A nanobody against a Streptomyces PPOX class F420-dependent oxidoreductase

The starting design was a nanobody (VHH) that set all three of its binding loops against a PPOX class F420-dependent oxidoreductase from Streptomyces. All structures and binding outcomes described here were computed, not measured.

Target sequence: MSGLPRELRELIASGPMVHLSTINPDGSPQVTVIWIGLDGDDLVSGHMLRHVKLRNIERDPRVVLSFDAPRVPGVFLNEYAVLRARAEVQPSDDVWDLLNRLAKVYMSQDAEFPAPKGPGYLVRYSVERIGGVGPWASTPR

Starting nanobody: QVQLVETGGGLVQPGGSLRLSCTASGFDLDAVLVTWYRQAPGKQRELVAVILESVDYINYTDSVRGRFTISRDNTKNMVYLQMNSLKPEDTAVYYCNVYKNNSWGQGTQVTVSS

Structure prediction before any mutation:
């Protein structure tokens, strides 16, 4: 249960466009774009409202996260990550602080998160498999 | 550069409804803060509604709360403003914009008149 590989943590910290897949009540997939961050070694996201994706996770915690590394001109196969994980939704009085930190990555270094301070929801991800193309998919074996 | 286009305005009676649309070419609205503004003649542009889909954040100015709904169509690169129970004081040119974009579109005129 050690932390994520260094190169993956660096990609996460860079503010990638993350597609989160969750499971609807009828078993069909829902895919949404989220901000992603780290809380220590833990992969997290923050949300102000309890919308469909959070209700999906509370019912079925199986999720997939997918995101690209920056495109490198002239490289045929761009790098990307696919994380199979289990997610847990937690009501949080501190989610605003996470979102304000992420706003400096996803919006701008001088940004302040535009919502009033207040409670929300933290989602914590336990990563089970790391796939895709890149140094995070190459194991030292 | 970002090019934003507002559509859907018109003339409507008090109590009526309109749906405004905001679209961008060459830019994805899912991951950015999108804001609707309005400007009545002789007044400053004022915030109406905001959406930041990636963190499930939506908010409204008090004068429209409960009457207007901002939403995103996840199959299109569009943001909508559904305006219900329209009042004469909602008459304005409506604009959408995104965080850090300093260019404004032409807007779309909404006129509420008996």
């Amino acid at each position: 249960m050690s932390g994520l590989p260094r190169e993956l943590r660096e990609l996460i910290a860079s503010g990638p466009m993350v597609h989160l897949s969750t499971i609807n009540p009828d078993g069909s997939p829902q895919v949404t774009v989220i901000w992603i961050g780290l809380d220590g070694d833990d992969l997290v996201s923050g949300h102000m409202l309890r919308h469909v994706k959070l209700r999906n996770i509370e019912r079925d915690p199986r999720v997939v996260l997918s995101f690209d590394a920056p495109r490198v001109p002239g490289v045929f196969l761009n790098e990307y990550a696919v994380l199979r994980a289990r997610a847990e939704v937690q009501p949080s009085d501190d989610v605003w602080d996470l979102l304000n930190r992420l706003a400096k990555v996803y919006m701008s270094q001088d940004a302040e998160f535009p919502a009033p301070k207040g409670p929300g929801y933290l989602v914590r991800y336990s990563v089970e498999r790391i796939g895709g193309v890149g140094p995070w998919a190459s194991t030292p074996r | 550069q970002v090019q934003l286009v507002e559509t859907g305005g018109g003339l409507v009676q008090p109590g009526g409804s309109l749906r405004l649309s905001c679209t961008a070419s060459g830019f994805d609205l899912d991951a950015v803060l999108v804001t609707w503004y309005r400007q009545a003649p002789g007044k400053q542009r004022e915030l109406v509604a905001v959406i930041l889909e990636s963190v499930d954040y939506i908010n409204y100015t008090d004068s429209v709360r409960g009457r207007f709904t901002i939403s995103r169509d996840n199959t299109k690169n569009m943001v909508y403003l559904q305006m219900n129970s329209l009042k004469p004081e909602d008459t304005a040119v409506y604009y959408c914009n995104v965080y850090k974009n300093n260019s404004w579109g032409q807007g779309t005129q909404v006129t509420v008149s008996s």

Residues are numbered sequentially along each chain, not by an antibody scheme. In CDR2, L52, S54 and V55 gathered around target W35, D56 lay among target H47, H51 and K53, and Y57 rested on nearby loops. In CDR1, D28 met target M17, D30 met target V33, and L33 lay against target M107 and P114. From CDR3, Y99 and K100 reached the target's M107 to D110 stretch.

The first variant, Y57I/K100N, was predicted to bind far more weakly than the start. Y57 had packed against target M48, P114 and A115, and K100 had formed a salt bridge with target D110. Losing the aromatic ring, the positive charge or both may explain why the variant could not be placed reliably.

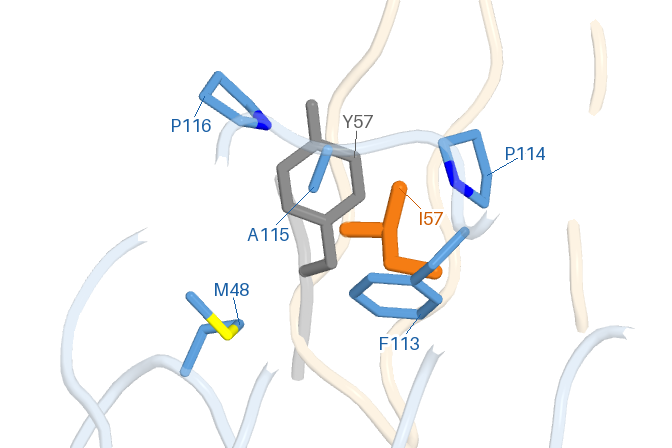
Y57I beside target M48, P114 and A115, with the old side chain in gray, the new in orange and target residues in blue. Only one of the repeated predictions is pictured each time, with dashes for its possible hydrogen bonds; the discussion ignores those that don't recur across predictions.

With D28I/V55P, computed binding went down sharply, and no dependable arrangement emerged. V55 had nestled among target W35, L99 and F113 and shared a backbone hydrogen bond with target M48. Proline restricts the backbone and lacks an amide hydrogen, so it may have disrupted this pairing, although D28I could also have contributed.

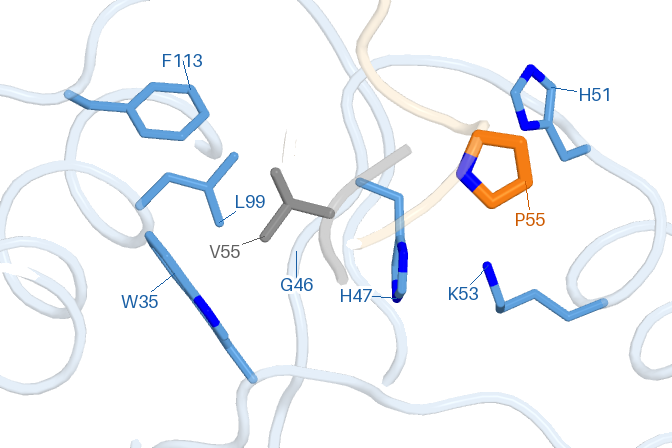
V55P, laid onto the earlier design's pose, near target W35, L99 and F113.

D30E/S54A outperformed the start in silico and became the working design. The longer, still acidic E30 stayed against target V33, while A54 kept serine's contacts with target I34 and W35 and added V33. Removing a hydroxyl plausibly suited this hydrophobic patch, but neither mutation was tested alone.

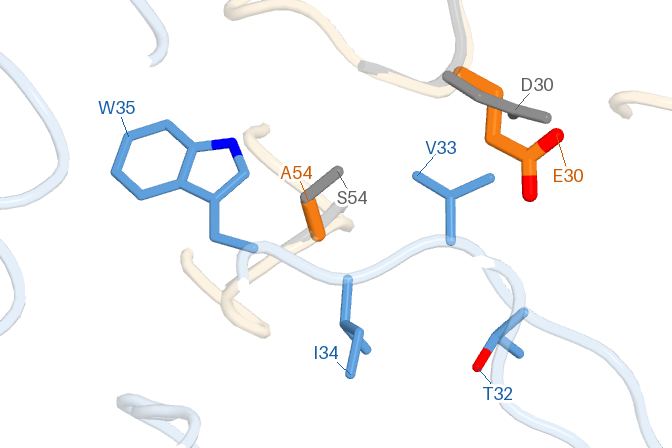
S54A and D30E beside target V33, I34 and W35.

Predicted affinity rose with D28N, which was carried forward. The mutation replaced a negative charge in CDR1 with a neutral amide of similar size. Position 28 only grazed target M17 both before and after, so the contacts did not explain the gain.

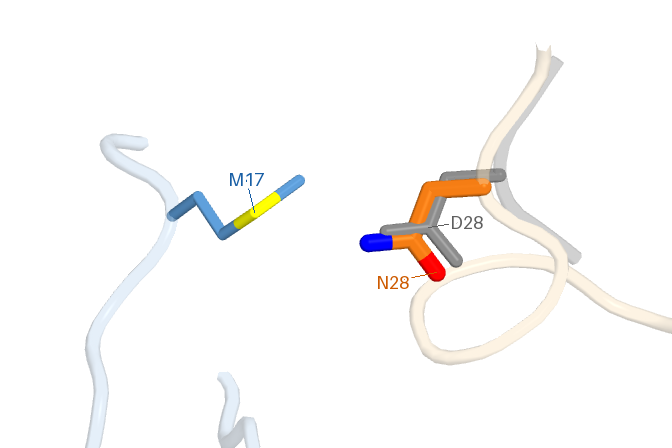
D28N near target M17.

The predicted effect of V32A/A54P was positive, and both mutations joined the working design. Position 32 in CDR1 had no lasting target contact as either residue, and P54 covered target V33, I34 and W35 as alanine had. Proline may have steadied CDR2, or the smaller A32 may have helped indirectly.

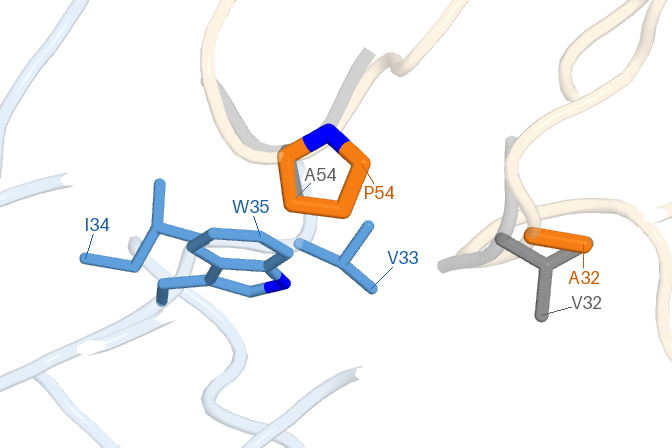
A54P and V32A, with target V33, I34 and W35.

L52V made predicted affinity fall steeply. Valine still touched target W35, and binder Y57 even gained a contact with target F113, so the contacts gave no clear cause. Perhaps the shorter side chain, branched nearer the backbone, fitted the tryptophan less closely than leucine did.

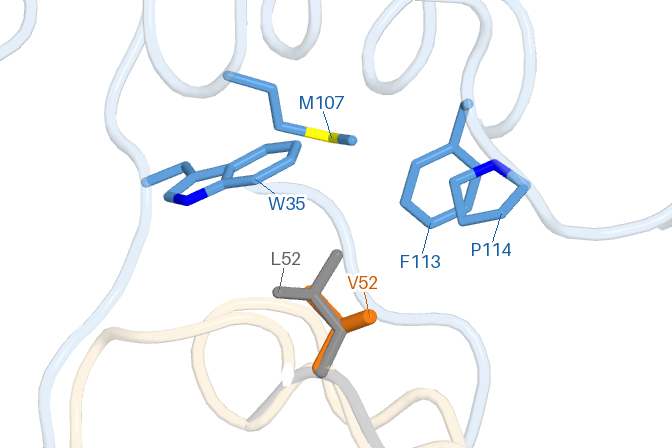
L52V near target W35, M107, F113 and P114.

E30D/P54A, which restored two earlier residues, underperformed the working design in silico. D30 still met target V33, and A54 still met target V33, I34 and W35. With the same partners throughout, the difference may have lain in glutamate's reach, proline's rigidity or both.

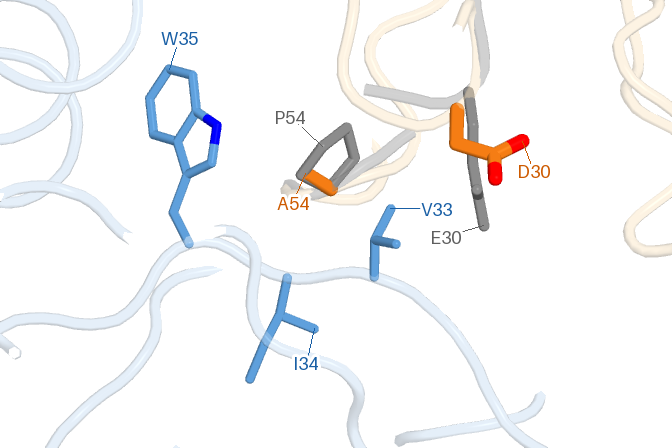
P54A and E30D beside target V33, I34 and W35.

For D56G/Y99H, the predicted effect was strongly negative. D56 had made hydrogen bonds to target H47 and H51, a salt bridge with target K53 and a backbone hydrogen bond with target L49. Glycine kept none of these and merely brushed the loop. H99 stayed against target M107 but lost tyrosine's hydrogen bond to target S108, so polar losses at either site could have mattered.

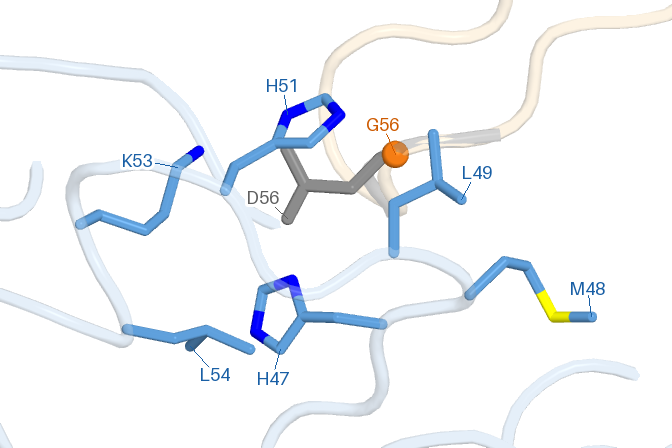
D56G beside target H47, L49, H51 and K53.

L33I/L52I was predicted to bind much more weakly. Binder residue 33 shifted from target P114 to M107, and residue 52 left target W35 for F113 and P114. Although binder A31 gained contact with target M17, Y57 lost its contact with target P116 and K100 its salt bridge with target D110. Isoleucine differs from leucine only in its branching, which suggested that shape mattered beyond hydrophobicity.

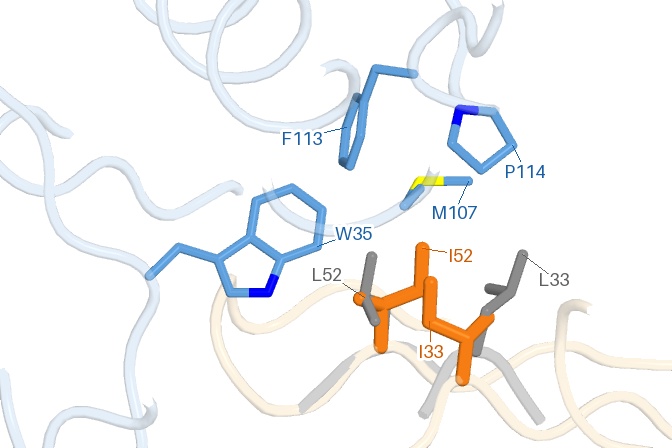
L52I and L33I among target W35, M107, F113 and P114.

Computed binding went far down with L52V/D56N, and the complex had no well-defined geometry. L52V had already been costly alone. Asparagine also removed the charge that had paired with target K53, but its share of the loss could not be separated.

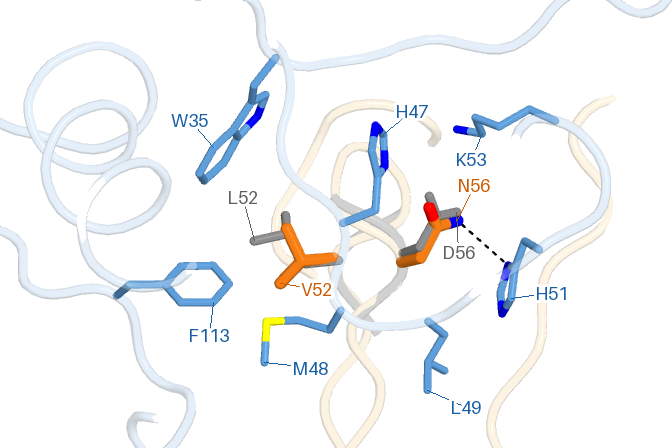
D56N and L52V near target W35, H47, H51 and K53.

The single mutation L52G underperformed by a wide margin in silico. Glycine left no side chain to lay against target W35, and the nanobody's placement became uncertain. Lost packing was a likely cause, perhaps compounded by a more flexible CDR2.

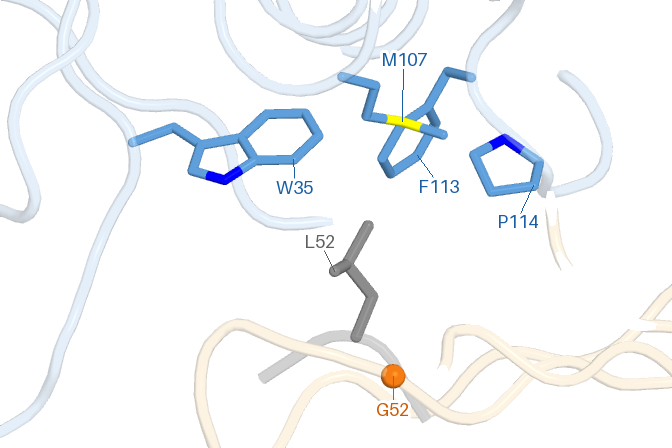
L52G near target W35, M107, F113 and P114.

With L52Y/D56H, predicted affinity fell heavily, and no trustworthy complex was obtained. Tyrosine may have been too bulky for leucine's place beside target W35, and histidine could not offer aspartate's negative charge to target K53. Either might have been enough.

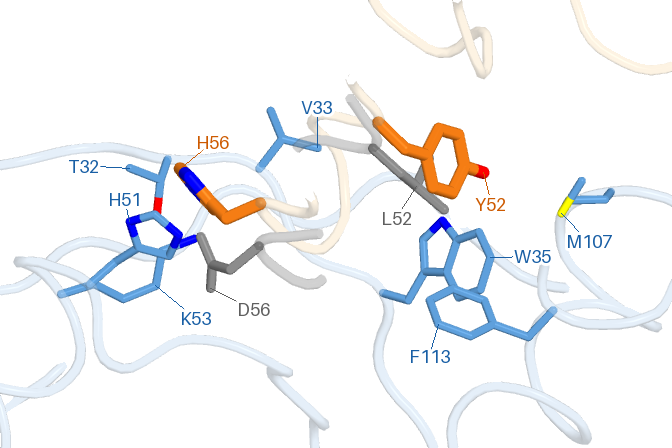
D56H and L52Y near target W35, H51 and K53.

N28P/D56L was predicted to bind more weakly. L56 lost aspartate's side-chain hydrogen bonds and salt bridge, but kept the backbone bond to target L49 and lay against target H47, L49, H51, K53 and L54. P28 settled against target M17, and binder P54 gained a backbone hydrogen bond to target H47. These contacts may have offset part of the polar loss, since the decline was smaller than in the other variants altered at position 56.

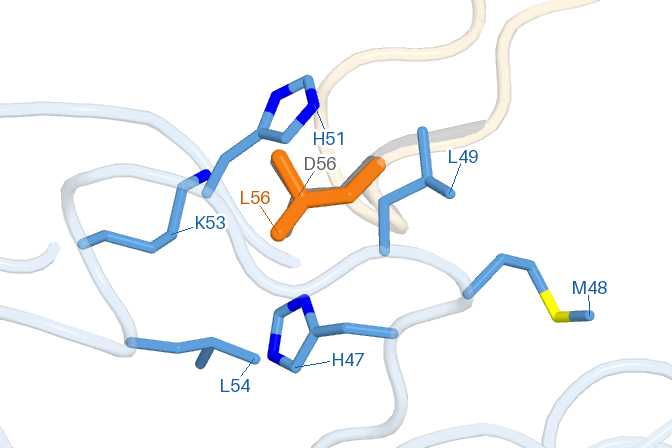
D56L among target H47, L49, H51, K53 and L54.

A31T/Y99D had a negative predicted effect. In CDR1, T31 packed against target M17 and V33, where alanine had only skimmed M17. The short, charged D99, however, lost tyrosine's hold on target M107 and S108, which probably outweighed any benefit from threonine.

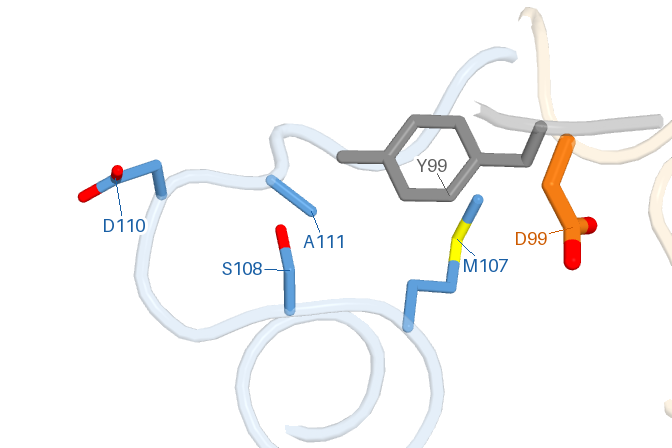
Y99D near target M107, S108 and D110.

P54L/V55A sent computed binding sharply down and left the nanobody without a convincing position on the target. Leucine replaced the compact proline ring beside target V33, I34 and W35, while alanine offered less surface than valine to target W35, L99 and F113. Crowding, a looser loop or a gap could each have been responsible.

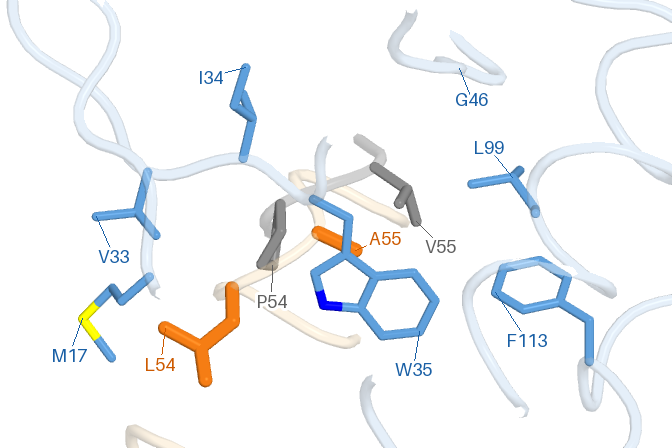
P54L and V55A near target V33, I34, W35, L99 and F113.

The best design overall carried D28N/D30E/V32A/S54P relative to the start. It was predicted to bind far more tightly, and its interface was modelled with confidence.

Final nanobody: QVQLVETGGGLVQPGGSLRLSCTASGFNLEAALVTWYRQAPGKQRELVAVILEPVDYINYTDSVRGRFTISRDNTKNMVYLQMNSLKPEDTAVYYCNVYKNNSWGQGTQVTVSS

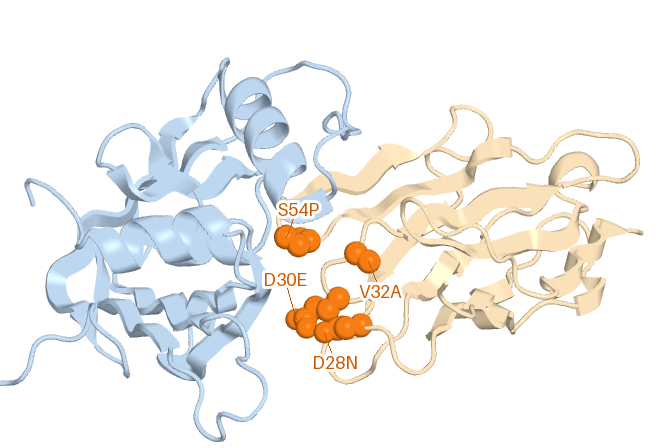
The whole final complex, with the target in pale blue, the binder in pale orange and the side chains that differ from the start as orange spheres.

Against this target, the predictions favored an interface carried by CDR2: leucine at 52 against target W35, a compact nonpolar residue at 54 along target V33 to W35, valine at 55 among target W35, L99 and F113, and tyrosine at 57 on target M48 and P114 to P116. They favored aspartate at 56, facing target H47, H51 and K53, with the CDR2 backbone paired to target M48 and L49. Around this core, the preferred binder kept L33 on target P114, Y99 on target M107 and S108, and K100 opposite target D110, with neutral N28, acidic E30 and small A32 in CDR1.

Only the preferences at binder positions 28 and 52 rested on single mutations, and the rest were inferred from pairs. The predictions argued most clearly against shortening L52. They also disfavored variants that rebranched L33 and L52, put proline or alanine at 55, removed the charge at 56 or 100, or gave up the tyrosine at 57 or 99.